User: One arginine stands out in a target site otherwise made mostly of leucines and other greasy residues. The target is the HTH cro/C1-type domain-containing protein from Mucilaginibacter pedocola, and the binder is an 81-residue minibinder.
Target: MIAAAIRQRRLKVNYSQEYVARQLGISQNAYSKFETGRCNITLMQALHLCEILDISLGELLRPVLKIA
Starting binder: SVPDDVDEAAVKTKAMVRRAAAAGEVQDEDFVDERAVEVRRLIRDIGRKHGLIPESVEILIDQFVDYLRSLVEQERRRAAQ

Here is the predicted structure of the unmutated complex.
């Protein structure tokens, strides 16, 4: 799930949900919904999040892409 | 690798829109639909190259077509300023 990948990367770089939400320009509550899967993140938002979390889009999406 | 090809697809999608914006083409009424065909092709090529399951290909397609639409909207708003 993209949500779990986002949470795992945020925790790895030791950022709070509030800090990341502020950088994205949204409330911490709205951000929390991305990490729990309660709201879908757009690719535009995901790319901005990648800049904040210092990870590429491809690496962020890797956990949701399965090979046969 | 899959991550590298996904990153490259994002770069190509953005370049496609930027080139069209420079040529004044993003205002064409059928632009998004025509470019979405090319974006889907890019993603399906990744899927075939790496053996992604159909569900993963669909996830990428949905995300990248939405990205294309968002980029076009962004360029259209910029042109209106």
């Amino acid at each position: 799930m993209i949500a779990a990948a986002i949470r795992q990367r945020r925790l790895k770089v030791n950022y709070s949900q509030e800090y990341v939400a502020r950088q994205l320009g949204i409330s911490q509550n709205a951000y929390s919904k991305f990490e729990t899967g309660r709201c879908n993140i757009t690719l535009m938002q995901a790319l901005h999040l990648c800049e904040i979390l210092d990870i590429s889009l491809g690496e962020l999406l890797r956990p949701v892409l399965k090979i046969a | 690798s899959v991550p590298d090809d996904v990153d490259e697809a994002a770069v190509k999608t953005k370049a496609m829109v930027r080139r069209a914006a420079a040529a004044g083409e993003v205002q064409d009424e059928d632009f998004v639909d025509e470019r979405a065909v090319e974006v889907r092709r890019l993603i399906r090529d990744i899927g075939r190259k790496h053996g992604l399951i159909p569900e993963s290909v669909e996830i990428l397609i949905d995300q990248f077509v939405d990205y294309l639409r968002s980029l076009v909207e962004q360029e259209r708003r910029r042109a209106a300023q």
Where do the two chains meet?

Reply: The arginine is the target's Arg62. Around it, binder helix 1 places Pro3, Val6 and Asp7 against the target's Ser56 to Arg62. Binder helix 3 lays Leu60, Gln63, Phe64, Tyr67 and Leu71 along the target's Leu43, Met44, Leu47 and Leu65. Between them, the binder loop at Gly51 and Ile53 pairs backbone to backbone with the target's Ala68 and Lys66. All of this, structures and binding outcomes alike, is computed by models and not measured.

User: Take Y67I, in the middle of binder helix 3. What does the tyrosine do, and can isoleucine replace it?

Reply: Tyr67 lies against the target's Leu43, Met44 and Leu47. The mutant is predicted to bind far worse, so the parent stays as it is. Ile67 keeps only Leu43. A likely reason is size: isoleucine is greasy too, but smaller than the aromatic tyrosine.

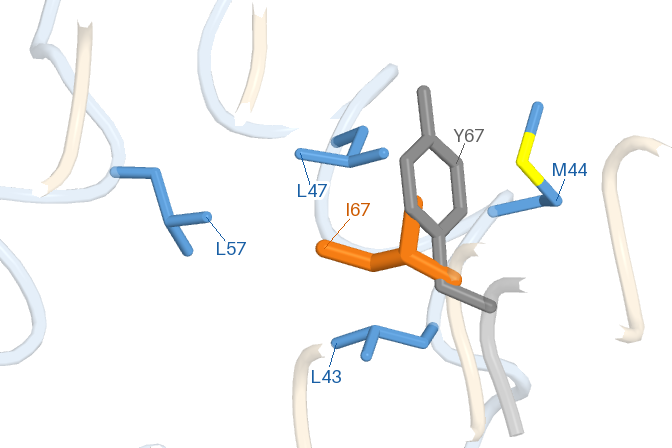
Y67I, with the old side chain in gray, the new one in orange and the target's Leu43, Met44, Leu47 and Leu57 in blue. In every panel, a dashed line is a polar contact in that particular model; the text counts only contacts that most of the models share.

User: And I53V, in the binder loop before helix 3?

Reply: Ile53 shares a backbone-to-backbone hydrogen bond with the target's Lys66, and its side chain rests on Lys66 and Ala68. The substitution is predicted to be harmless, with no real gain or loss, and the parent is kept. Val53 makes the same contacts, as might be expected of a side chain just as greasy and only slightly smaller.

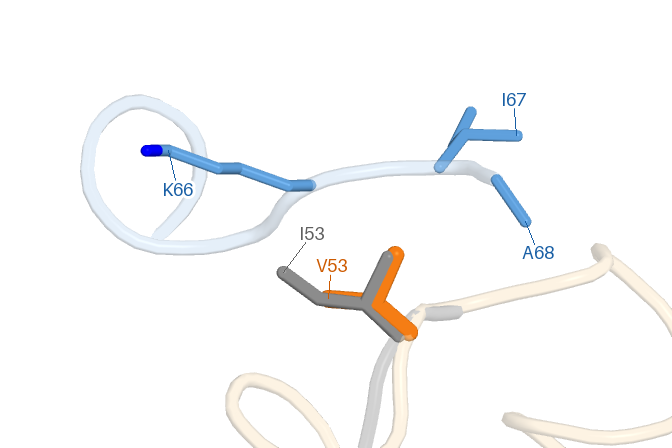
I53V beside the target's Lys66, Ile67 and Ala68.

User: Now a double mutant at the start of binder helix 1: P3D with D7T. What is at stake there?

Reply: Pro3 touches the target's Gly58, Glu59 and Arg62. Asp7 hydrogen-bonds to Ser56 and to the backbone of Leu57 and Gly58. Together the substitutions are predicted to leave binding about where it was, and the parent stands. Asp3 gains a salt bridge with Arg62, while Thr7 keeps only the bond to the backbone of Gly58. A gain at one position may offset a loss at the other, but the pair can't show that.

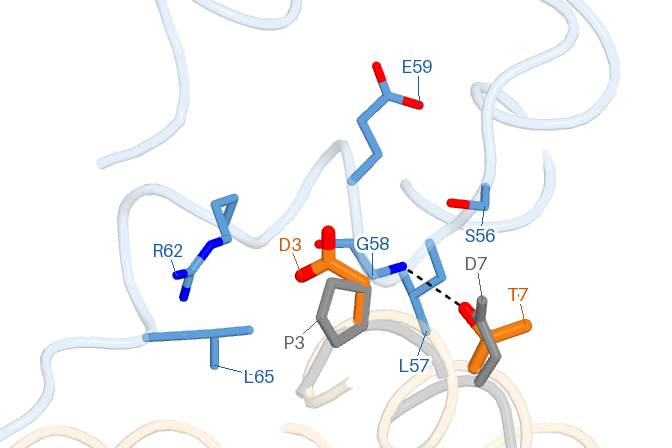
P3D and D7T near the target's Ser56, Leu57, Gly58, Glu59, Arg62 and Leu65.

User: What about Q63L, on binder helix 3?

Reply: Gln63 leans on the target's Leu43. The predicted effect is positive, and this mutant becomes the parent. Leu63 now rests on the target's Leu61. The likely reason is polarity: a greasy side chain suits leucine neighbors better than an amide does.

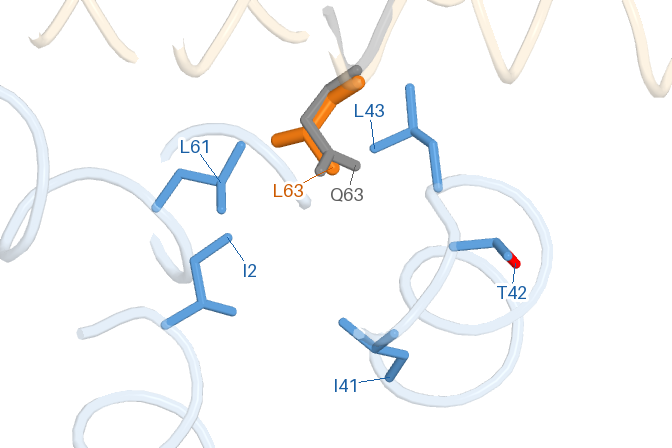
Q63L with the target's Ile2, Ile41, Thr42, Leu43 and Leu61.

User: With Leu63 in place, consider Y67V. Does valine fit where tyrosine sits?

Reply: Tyr67 still spans the target's Leu43, Met44 and Leu47. The mutant is predicted to bind far worse, and the parent is unchanged. Val67 reaches only Leu43, and the neighboring Phe64 trades Leu43 for Leu57. Valine, like isoleucine, is probably too small to cover what the tyrosine covers.

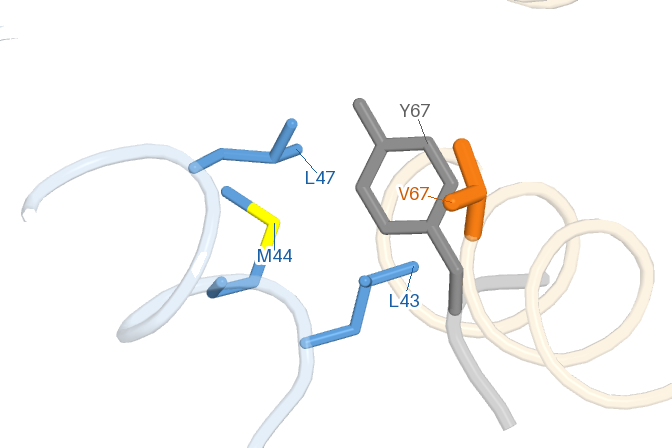
Y67V beside the target's Leu43, Met44 and Leu47.

User: Next, S56Y together with Q74R, near opposite ends of binder helix 3. What do the old residues offer?

Reply: Ser56 sits against the target's Leu65, and its side chain hydrogen-bonds to the backbone of Lys66. Gln74 only grazes Met44. The pair is predicted to be strongly harmful, and the parent remains. Tyr56 spreads over Met1, Leu65 and Lys66 but no longer makes that hydrogen bond, while Arg74 grazes Met44 much as before. Losing the small polar serine may be the cost, though the arginine can't be cleared of blame.

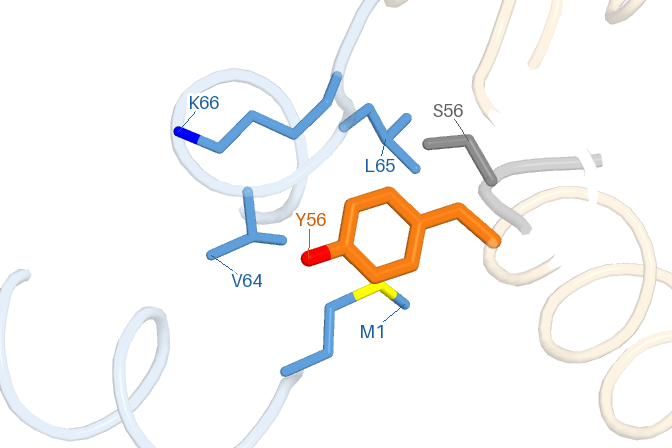
S56Y with the target's Met1, Val64, Leu65 and Lys66.

User: Then P3F with L63R: one greasy ring added, one greasy side chain removed.

Reply: Pro3 touches the target's Gly58, Glu59 and Arg62, and Leu63 touches Leu61. Binding is predicted to be about the same, so the parent holds. Phe3 keeps the old contacts and adds Leu65. Arg63 gives up Leu61 and hydrogen-bonds to the backbone of Ile41. Gains and losses may cancel, but the two substitutions can't be separated.

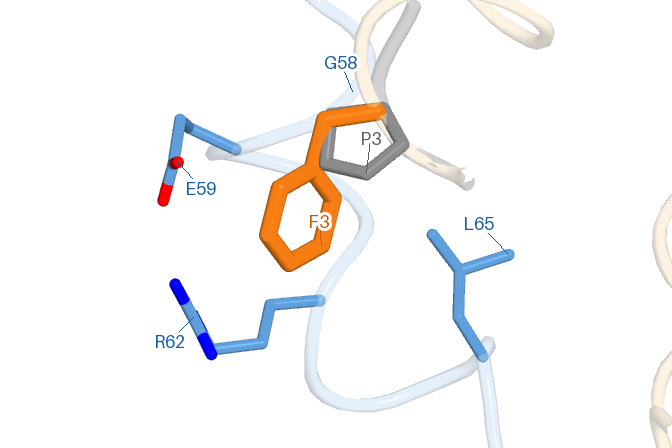
P3F near the target's Gly58, Glu59, Arg62 and Leu65.

User: Try glutamate at the same place: P3E, paired with T13V farther along binder helix 1.

Reply: Pro3 has the contacts just described, and Thr13 has no steady contact with the target. This mutant is predicted to bind better and becomes the parent. Glu3 forms a salt bridge with the target's Arg62, and the binder's Val2, Val6 and Leu52 now settle on Leu65. Asp7 loses its bond to Ser56. Opposite charges meeting at Arg62 probably help, though T13V came along and its share is unknown.

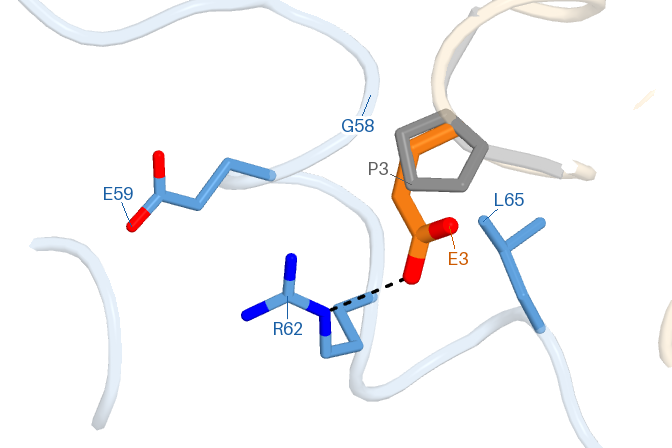
P3E facing the target's Gly58, Glu59, Arg62 and Leu65.

User: What of V37I, on binder helix 2?

Reply: Val37 has no steady contact with the target. The substitution is predicted to be neutral, and the parent carries on. Ile37 makes no contact either, which fits a small change between two greasy residues away from the interface.

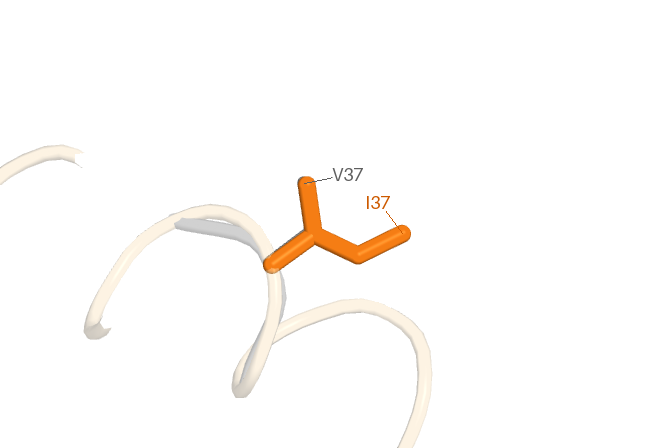
V37I, with no target residue close enough to be drawn.

User: And V11A with R18T, both on binder helix 1?

Reply: Neither Val11 nor Arg18 steadily touches the target. Together they are predicted to make no clear difference, and the parent is retained. Ala11 and Thr18 stay out of contact too, although the binder's Leu60 picks up the target's Val64. That extra contact brings no predicted benefit.

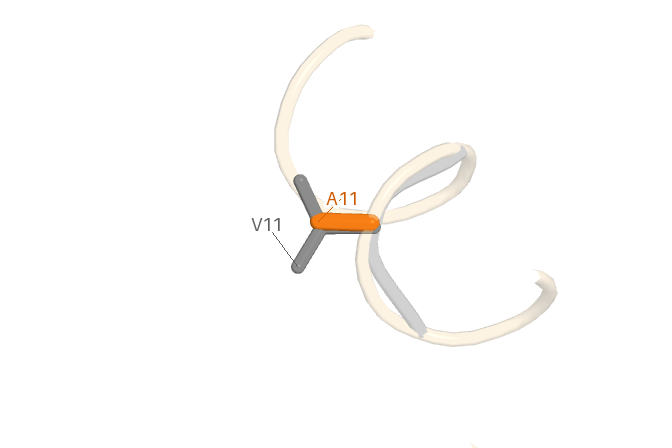
V11A, with no target residue close enough to be drawn.

User: Consider D62G with Q74I, both on binder helix 3.

Reply: Asp62 has no steady target contact, and Gln74 only grazes Met44. The predicted effect is positive, and the parent now carries both substitutions. Yet Gly62 still touches nothing on the target, and Ile74 still only grazes Met44. The contacts don't explain the gain or say which substitution supplies it.

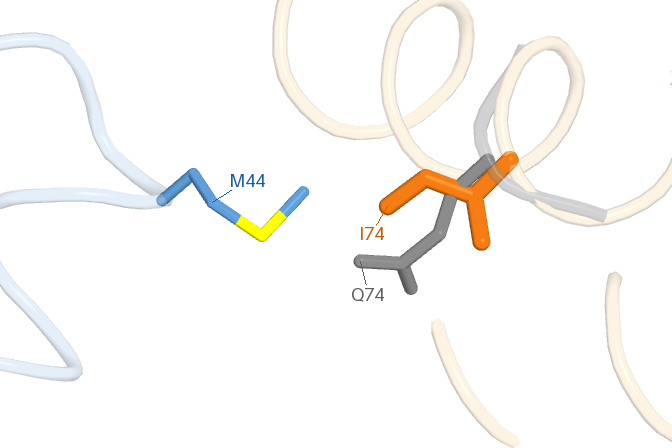
Q74I near the target's Met44.

User: Now L63F with L71I, two greasy-for-greasy exchanges on binder helix 3.

Reply: In this parent Leu63 covers the target's Met1, Leu43 and Leu61, and Leu71 rests on Met44. The double mutant is predicted to bind far worse, so the parent stays. Phe63 shifts to Ile2, Thr42 and Leu43, and Ile71 hardly reaches Met44. Greasiness alone seems not to be enough; size and shape probably matter too, but the blame can't be divided.

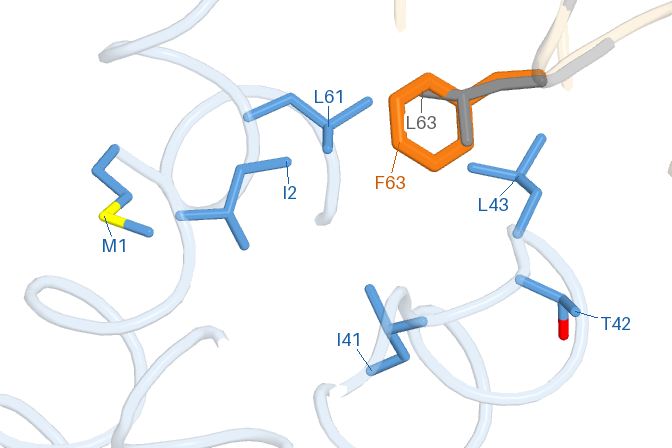
L63F among the target's Met1, Ile2, Ile41, Thr42, Leu43 and Leu61.

User: What if both acids on binder helix 1 become histidine, E3H and D7H?

Reply: Glu3 holds its salt bridge with the target's Arg62 and also touches Gly58. Asp7 hydrogen-bonds to the backbone of Leu57 and Gly58. The pair is predicted to be severely harmful, and the parent is kept. His3 bonds to the backbone of Gly58 but loses Arg62, while His7 only brushes Leu57. Removing two negative charges is the likely problem, with no way to weigh one against the other.

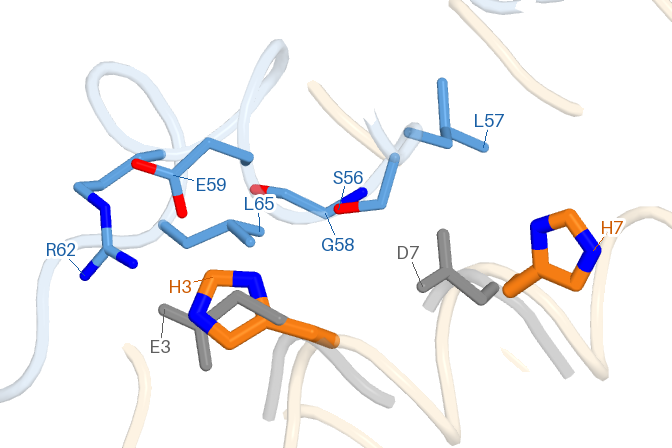
E3H and D7H with the target's Ser56, Leu57, Gly58, Glu59, Arg62 and Leu65.

User: Take E3P with G62D, which restores two starting residues.

Reply: Glu3 has its salt bridge to the target's Arg62, and Gly62 touches nothing there. This mutant is predicted to bind worse, and the parent is unaltered. Pro3 regains Glu59 but can't pair with the arginine's charge, and Asp62 stays out of contact. Asp7 recovers its bond to Ser56, which doesn't make up the difference. The lost charge pair is a plausible cause, but Asp62 may contribute.

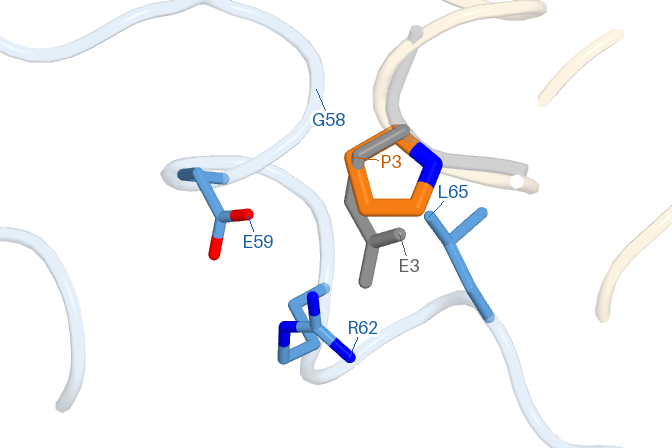
E3P near the target's Gly58, Glu59, Arg62 and Leu65.

User: And F64M with L71P, on binder helix 3?

Reply: Phe64 rests on the target's Leu43, and Leu71 on Met44. The predicted effect is strongly negative, and the parent stays put. Met64 still meets Leu43, but Pro71 loses the target, and Tyr67 lets go of Leu47. Proline fits poorly within a helix, so it is the likelier culprit, though F64M isn't tested alone.

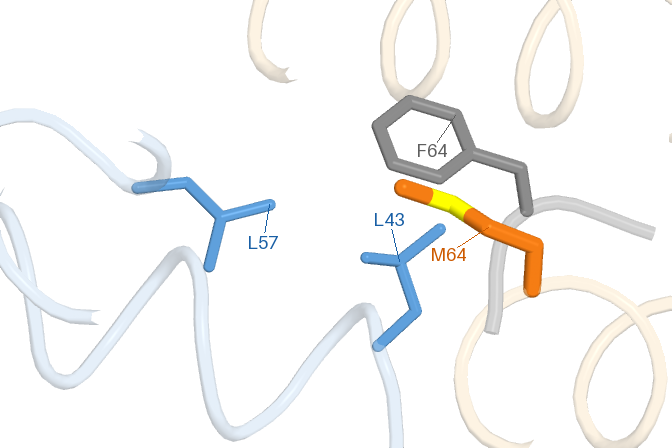
F64M beside the target's Leu43 and Leu57.

User: What does L60E do, on the same helix?

Reply: Leu60 rests on the target's Leu65. The mutant is predicted to bind far worse, and the parent is not replaced. Glu60 still touches Leu65, but Glu3 no longer lies against Arg62, and Leu71 leaves Met44. A charged side chain is probably a poor partner for leucine.

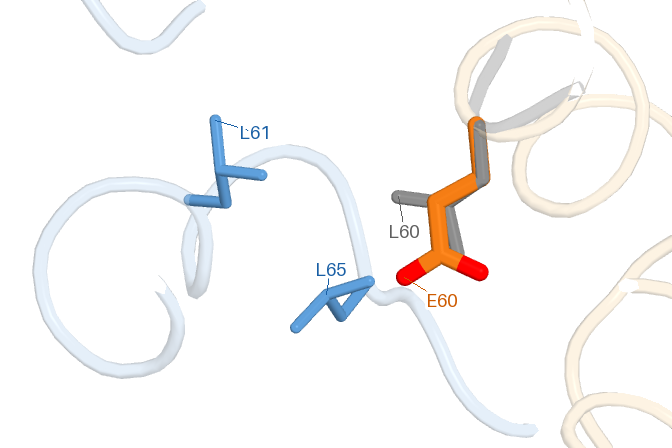
L60E with the target's Leu61 and Leu65.

User: Which design is best overall, then?

Reply: The parent that L60E was tried on. It carries P3E, T13V, D62G, Q63L and Q74I, and is predicted to bind far better than the starting design.
Final binder: SVEDDVDEAAVKVKAMVRRAAAAGEVQDEDFVDERAVEVRRLIRDIGRKHGLIPESVEILIGLFVDYLRSLVEIERRRAAQ

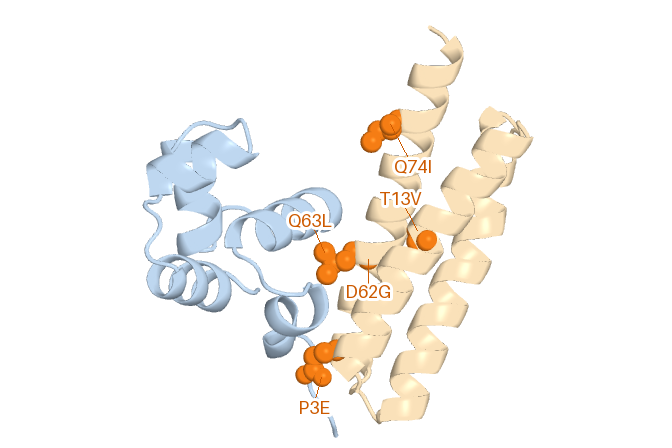
The whole final complex, target in pale blue and binder in pale orange, with the side chains that differ from the start as orange spheres.

User: What does this target want from a binder?

Reply: The predictions favor a greasy helix 3 with a tyrosine at 67, where both smaller replacements fail alone. They favor leucine at 60, not glutamate, and leucine over glutamine at 63. Leucine at 71 and phenylalanine at 64 look worth keeping, though both were changed only in pairs. Serine at 56 suits the backbone of the target's Lys66, again with a paired doubt.

On helix 1, an acid at 7 serves the backbone of Leu57 and Gly58, and glutamate at 3 answers Arg62. Aspartate at 3 also forms that salt bridge without a predicted gain, but it came with the loss of Asp7. In the loop, isoleucine or valine at 53 serves equally well.

What to avoid is a small side chain at 67, a charge at 60 and, probably, proline at 71. The gain shared by D62G and Q74I remains unexplained, so it offers no rule about contacts.